Student: Which surface of the target, a DUF1491 domain-containing protein, does this nanobody cover?

The target sequence is: MLLSTDIWVAALIRRAELGGAFATVARKGDARAGAVLVKAVDRREGTARLFSEATRGDGERFWMQPVRSTFEPDLDAYAERAARIDPDIWVVEIEDRDGRHFLTEPVES

The starting binder is: EVQLVESGGGLVQPGGSLRLSCAASGFTFSDYAMGWFRQAPGQEREFVAIISIPGVNTNYEDSAKGRFTISRDNAKNTVYLQMNSLKPEDTGVYFCAARGFRRGRRDRVLYWGQGTQVTVSS

In silico complex, binder last:
Amino acid sequence: MLLSTDIWVAALIRRAELGGAFATVARKGDARAGAVLVKAVDRREGTARLFSEATRGDGERFWMQPVRSTFEPDLDAYAERAARIDPDIWVVEIEDRDGRHFLTEPVES
Amino acid sequence: EVQLVESGGGLVQPGGSLRLSCAASGFTFSDYAMGWFRQAPGQEREFVAIISIPGVNTNYEDSAKGRFTISRDNAKNTVYLQMNSLKPEDTGVYFCAARGFRRGRRDRVLYWGQGTQVTVSS
């Protein structure tokens, strides 16, 4: 059974907080079915990574990096453009000393 | 007052080199990742390079790789961009940026410089 996006986001935020990270909804999207962008900020390095959901040809869901830059303003610009195209998207920000993203699906390296 | 002041821009022939500097004041420089962006007339500002807070990790846009080197000197509160093998498409205003946290706080801040012009012309 698929979770609504708002419940899935809340679970991600709780998981990150229990792991000692700071997490927030930077942009709220459609509660039921909005797509999610996750920005993982590495507090020690001062860098960030941005992750978006993708699906492989066999139906496997995974996280990919739509932007290779690790400079947070470049990632923010991408997220702003994405939101203009799809206003239902969420942006979740996770700030961790070690840059952990706390995602449970496979993440493209 | 936070200031980021770029210098070292100018007119150079293709194949030439320039070294940009960005002197920072008004914040704890060593708590910030530093980057360079550029903007050509009629275009959006584009990412060029970043150097991490510790100064070990760097990342570059594809066309800058192998030609440009970002570095930082925390003792002088300065970030540099060494630009070699310059091409006409490198022409633009180059901006320094600082992204980090105010000491002891969660909120992140972003500061921009005023820019320095780089012109590569045959």

Tutor: The site of interest spans two loops, the neighbouring strands and the beginning of a helix, although the starting binder has no reliably predicted position on it. Every structure and every change in binding we discuss is computed, not measured. Residues are numbered sequentially along each chain, without an antibody scheme. Each trial alters the best binder so far, called the reference, and is compared with it.

Student: Trial 1 changes the binder's Arg99 to Glu in CDR3, the third binding loop. What happens?

Tutor: The arginine has no known partners, since the starting binder cannot be placed. Computed binding goes down. The variant's position is also uncertain, so no contact explains the cost of reversing this charge.

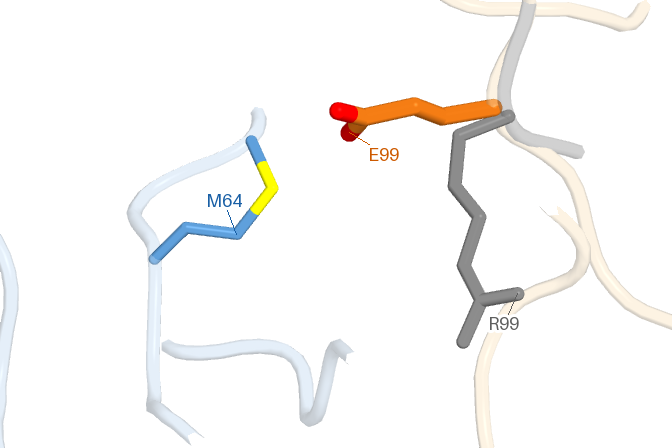
Arg99 to Glu near target Met64, with the old binder laid onto the new pose, the old side chain gray, the new one orange and the target blue. Only one of the repeated predictions is pictured each time, with dashes for its possible hydrogen bonds; the text counts only contacts that most of the models share.

Student: What about trial 2, Asn59 to Asp in CDR2?

Tutor: Computed binding goes down here too. Aspartate keeps roughly the shape of asparagine while adding a negative charge, but neither version is placed well enough to show what that charge meets.

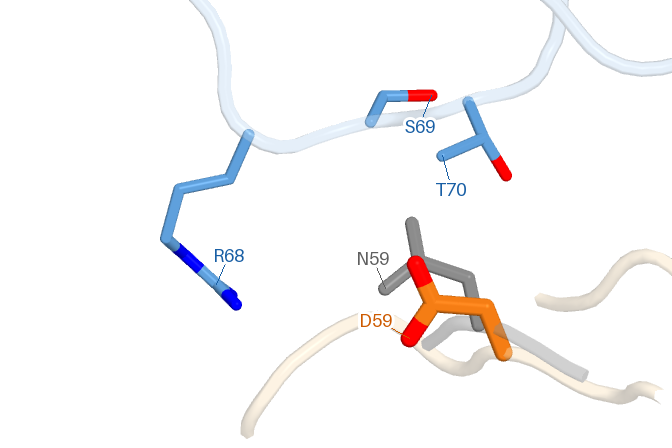
Asn59 to Asp, with target Arg68, Ser69 and Thr70.

Student: Trial 3 stays in CDR2, with Ser52 to Asp.

Tutor: Exchanging the small hydroxyl for a carboxylate sends computed binding down. There is no dependable model of the complex to say why.

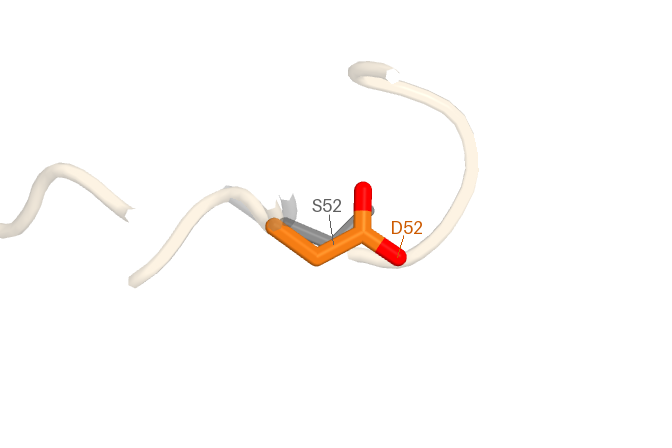
Ser52 to Asp, with the old binder superimposed on the new pose.

Student: And Arg108 to Gly, in CDR3, for trial 4?

Tutor: Computed binding drops. Glycine removes a positive charge and loosens the backbone. Either could matter, but the binder's placement remains unresolved.

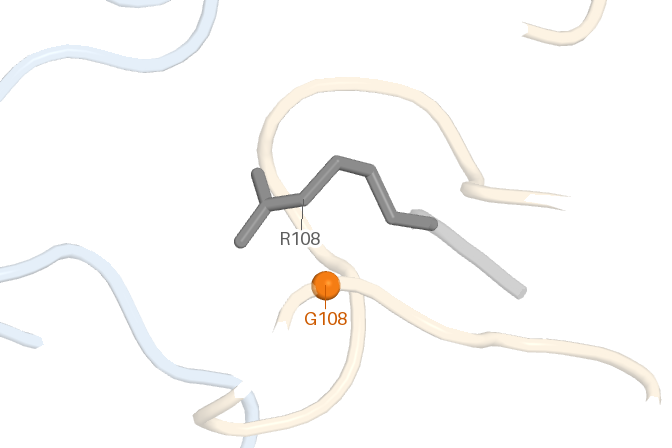
Arg108 to Gly, with the old binder overlaid on the new pose.

Student: Trial 5 combines Ser52 to Asp with two CDR3 substitutions, Ala97 to Val and Arg106 to Ser. How do they fare?

Tutor: Together they take computed binding down, with no trustworthy contacts to inspect. Asp52 is unfavorable alone, but that doesn't tell us what the other two contribute.

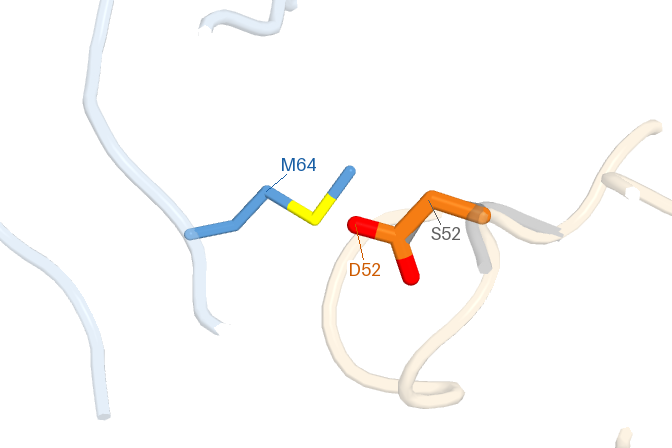
Ser52 to Asp near target Met64, with the old binder laid onto the new pose.

Student: Trial 6 changes only Arg106 to Ile.

Tutor: With this branched hydrocarbon in place of the charged side chain, computed binding goes down. The predicted arrangement is too uncertain to supply a reason.

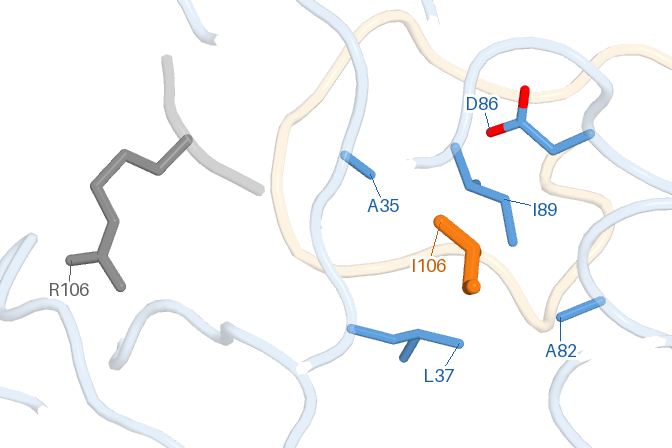
Arg106 to Ile, with the old binder overlaid on the new pose beside target Ala35, Leu37, Ala82, Asp86 and Ile89.

Student: What does Arg108 to Tyr do in trial 7?

Tutor: It brings computed binding down, again without a clear docking position. Since both glycine and a large aromatic fall short, arginine's charge may matter more than its bulk.

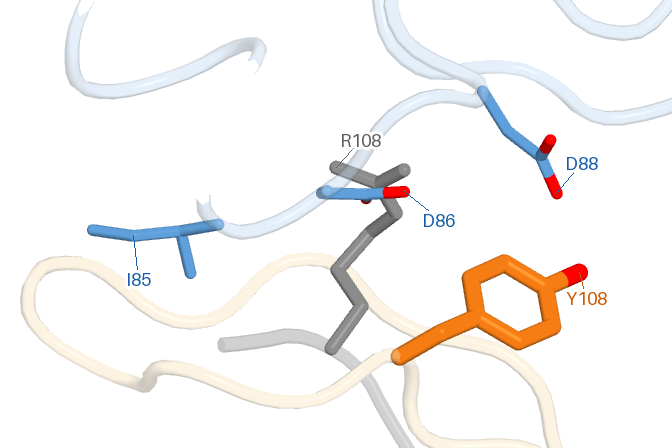
Arg108 to Tyr, with the old binder overlaid on the new pose beside target Ile85, Asp86 and Asp88.

Student: And trial 8, Arg106 to Met?

Tutor: Computed binding goes down, and the contacts stay undefined. Methionine is long and flexible like arginine, which suggests that reach without charge is insufficient. The starting binder is still the reference.

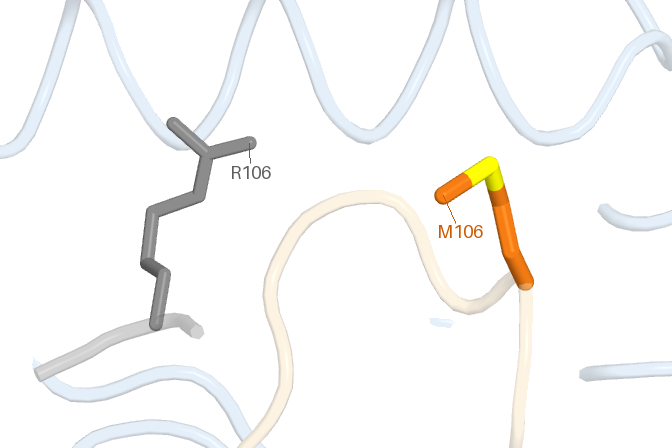
Arg106 to Met, with the old binder superimposed on the new pose.

Student: Trial 9 moves one place along CDR3, changing Arg105 to Ser.

Tutor: No partners can be assigned to the old arginine. Computed binding goes up, and this variant becomes the reference. The binder now has a credible position, in which Ser105 makes a backbone hydrogen bond with target Arg43. A plausible reading is that a long, positive side chain fits poorly so near a target arginine, while a small, neutral one lets the loop settle.

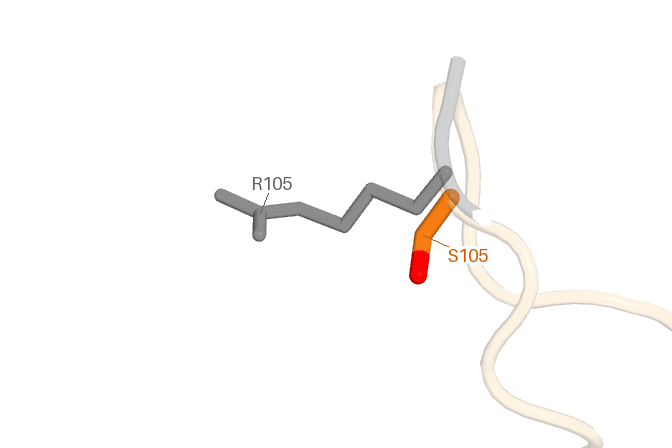
A close view of Arg105 to Ser.

Student: With Ser105 carried forward, trial 10 changes Arg99 to Leu. What does that arginine touch?

Tutor: It rests against target Phe71 and forms a salt bridge, a pairing of opposite charges, with target Glu72. Computed binding goes down sharply, and the binder no longer has a reliable position. Leucine cannot make the salt bridge and presumably offers too little packing in exchange.

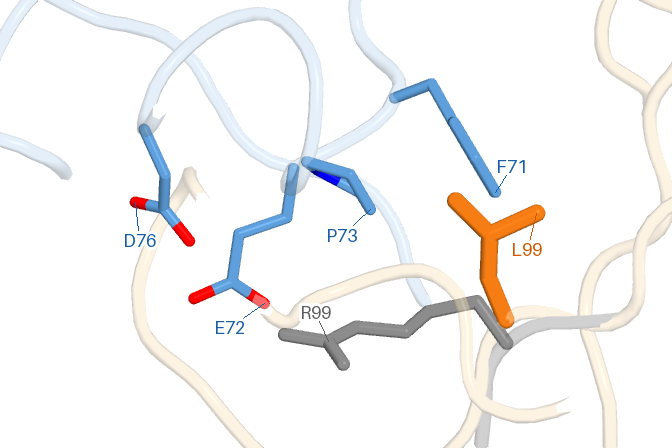
Arg99 to Leu, with the variant laid onto the reference pose beside target Phe71, Glu72, Pro73 and Asp76.

Student: Trial 11 repeats Arg108 to Gly, this time on the current reference.

Tutor: Here Arg108 lies against target Glu72 and forms salt bridges with the target's Glu72, Glu93 and Glu95, though the like charge of target Lys39 is close. The fall in computed binding is large. The variant cannot be placed, and the likely cause is the loss of a positive charge that suits this acidic cluster despite the nearby lysine. That would also fit the earlier glycine and tyrosine results.

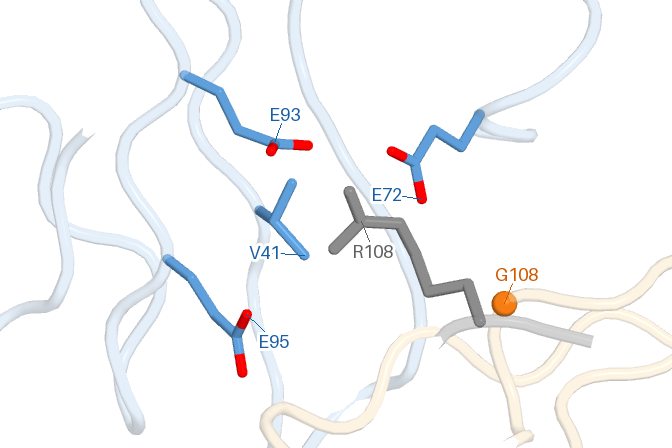
Arg108 to Gly, with the variant laid onto the reference pose beside target Val41, Glu72, Glu93 and Glu95.

Student: Trial 12 swaps one CDR3 ring for another, Phe101 to His. What follows?

Tutor: The phenylalanine nestles against the target's Val41, Arg43 and Glu95. Computed binding goes down steeply, leaving no dependable contacts for the histidine. Its smaller, more polar ring may be a poorer cover for the valine and the hydrocarbon stems of the charged residues.

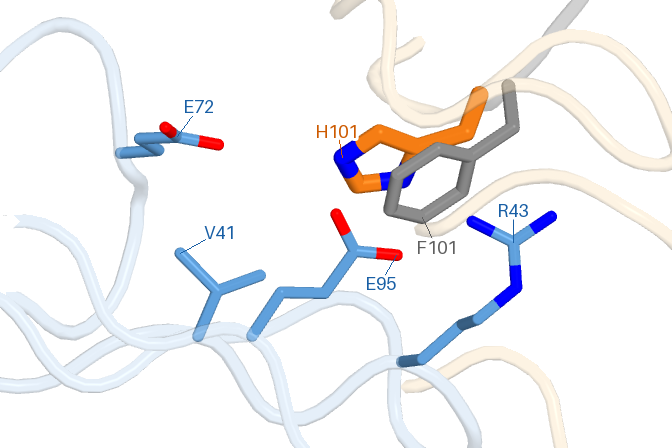
Phe101 to His, with the variant overlaid on the reference pose near target Val41, Arg43, Glu72 and Glu95.

Student: Trial 13 alters three neighbours in CDR2: Ser52 to Gly, Ile53 to Phe and Pro54 to Asp.

Tutor: All three original residues touch target Glu45. Ser52 hydrogen-bonds to it, and Ile53 bonds with it backbone to backbone while also contacting target Gly46. Computed binding goes far down, and the placement becomes uncertain. Glycine removes a hydroxyl, phenylalanine adds bulk, and aspartate could repel the glutamate, but their effects cannot be separated.

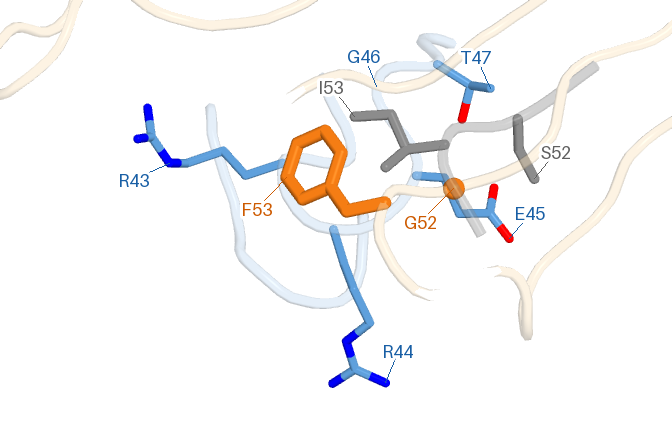
Ile53 to Phe and Ser52 to Gly, with target Arg43, Arg44, Glu45, Gly46 and Thr47.

Student: How about trial 14, with Ile50 to Leu and Ile53 to Gly in CDR2, plus Arg106 to Ile?

Tutor: Ile50 touches target Phe71, and Ile53 lies along target Glu45 and Gly46. Arg106 leans on target Phe22 and makes a salt bridge with target Glu95. Computed binding goes down by a wide margin, with no clear position for the variant. Losing that salt bridge would agree with the earlier results at position 106, though altered packing in CDR2 could contribute as well.

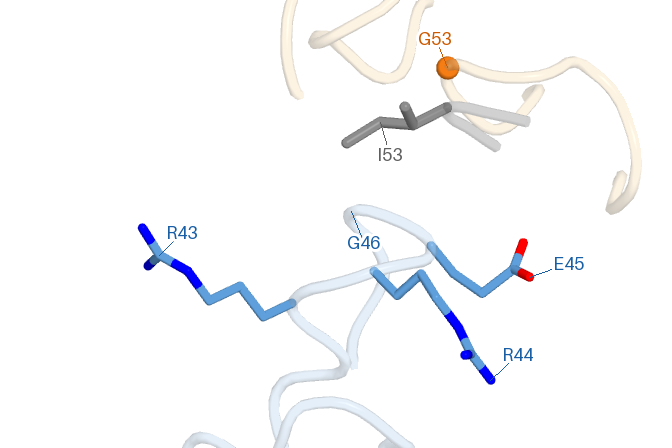
Ile53 to Gly, with the variant laid onto the reference pose beside target Arg43, Arg44, Glu45 and Gly46.

Student: Trial 15 changes Ile50 to Tyr, Pro54 to Tyr and Arg99 to Trp. What happens?

Tutor: In the reference, Ile50 and Arg99 both touch target Phe71, Arg99 pairs with target Glu72, and Pro54 meets target Glu45. Computed binding goes up strongly, and all three substitutions enter the reference.

Tyr50 contacts the target's Thr47, Thr70 and Phe71 and hydrogen-bonds to the backbone of target Gly46. Tyr54 lies against target Arg44 and Glu45, while Trp99 covers target Phe71, Glu72 and Pro73. Elsewhere, the binder's Asn59 gains a hydrogen bond to the backbone of target Arg68 and a contact with target Ser69.

Some interactions disappear: the salt bridge from position 99, the hydrogen bond from binder Asn57 to target Glu45, and the packing of binder Phe101 and Arg108 against target Glu95 and Glu72, respectively. Broader aromatic packing probably outweighs these losses, and tryptophan may supply surface that leucine lacks, but no one substitution can take the credit.

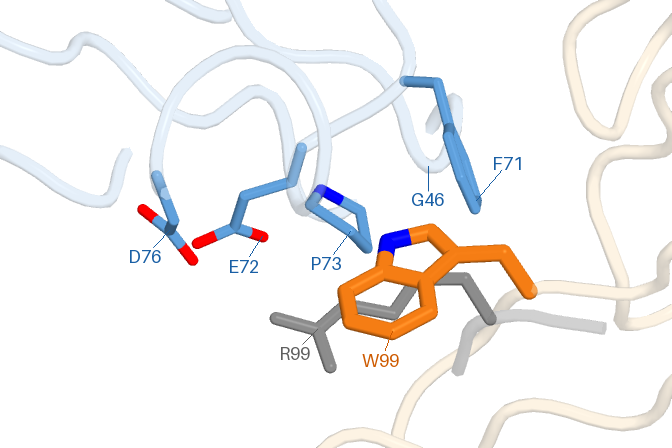
Arg99 to Trp, with target Gly46, Phe71, Glu72, Pro73 and Asp76.

Student: Trial 16 changes Tyr54 to Ser. How does that compare?

Tutor: The tyrosine sits against target Arg44 and Glu45. With serine, computed binding goes up, so the substitution is kept. Ser54 hydrogen-bonds to target Glu45, suggesting that a small donor suits this spot better than a large ring. A residue that arrives in a favorable combination need not be the best choice for its position.

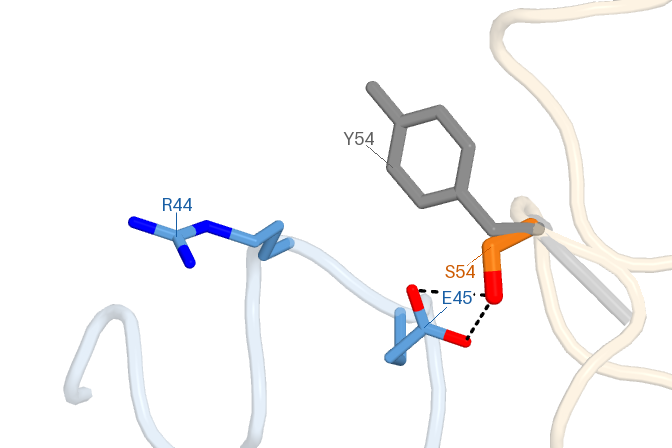
Tyr54 to Ser, with target Arg44 and Glu45.

Student: Which design ranks highest overall?

Tutor: The one from trial 16, whose computed binding is far above that of the start and whose interface is confidently predicted. It carries Ile50 to Tyr, Pro54 to Ser, Arg99 to Trp and Arg105 to Ser.

Its sequence is: EVQLVESGGGLVQPGGSLRLSCAASGFTFSDYAMGWFRQAPGQEREFVAYISISGVNTNYEDSAKGRFTISRDNAKNTVYLQMNSLKPEDTGVYFCAAWGFRRGSRDRVLYWGQGTQVTVSS

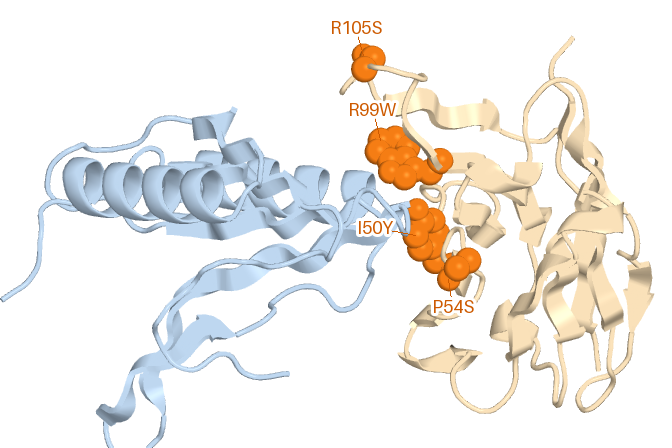
The whole final complex, with the target pale blue, the binder pale orange and the side chains that differ from the start as orange spheres.

Student: So what does this target want from a binder?

Tutor: Around target Phe71, the predictions favor large aromatics at binder positions 50 and 99, although these are only tested together. The binder's Phe37 and Leu110 share that packing. Nearby, binder Asn59 hydrogen-bonds to the target backbone, and framework Asp62 pairs with target Arg68.

At the target loop from Arg43 to Gly46, they favor small hydrogen-bond donors at binder positions 52 and 54, with Ile53 bonding through its backbone between them, along with a hydrophobic ring at 101 and a small, neutral residue at 105. For the target's acidic cluster of Glu72, Glu93 and Glu95, they favor arginines at binder positions 106 and 108.

The binder choices they disfavor are aspartate at 52 or 59, glutamate or leucine at 99, histidine at 101, arginine at 105, and loss of the positive charge at 106 or 108.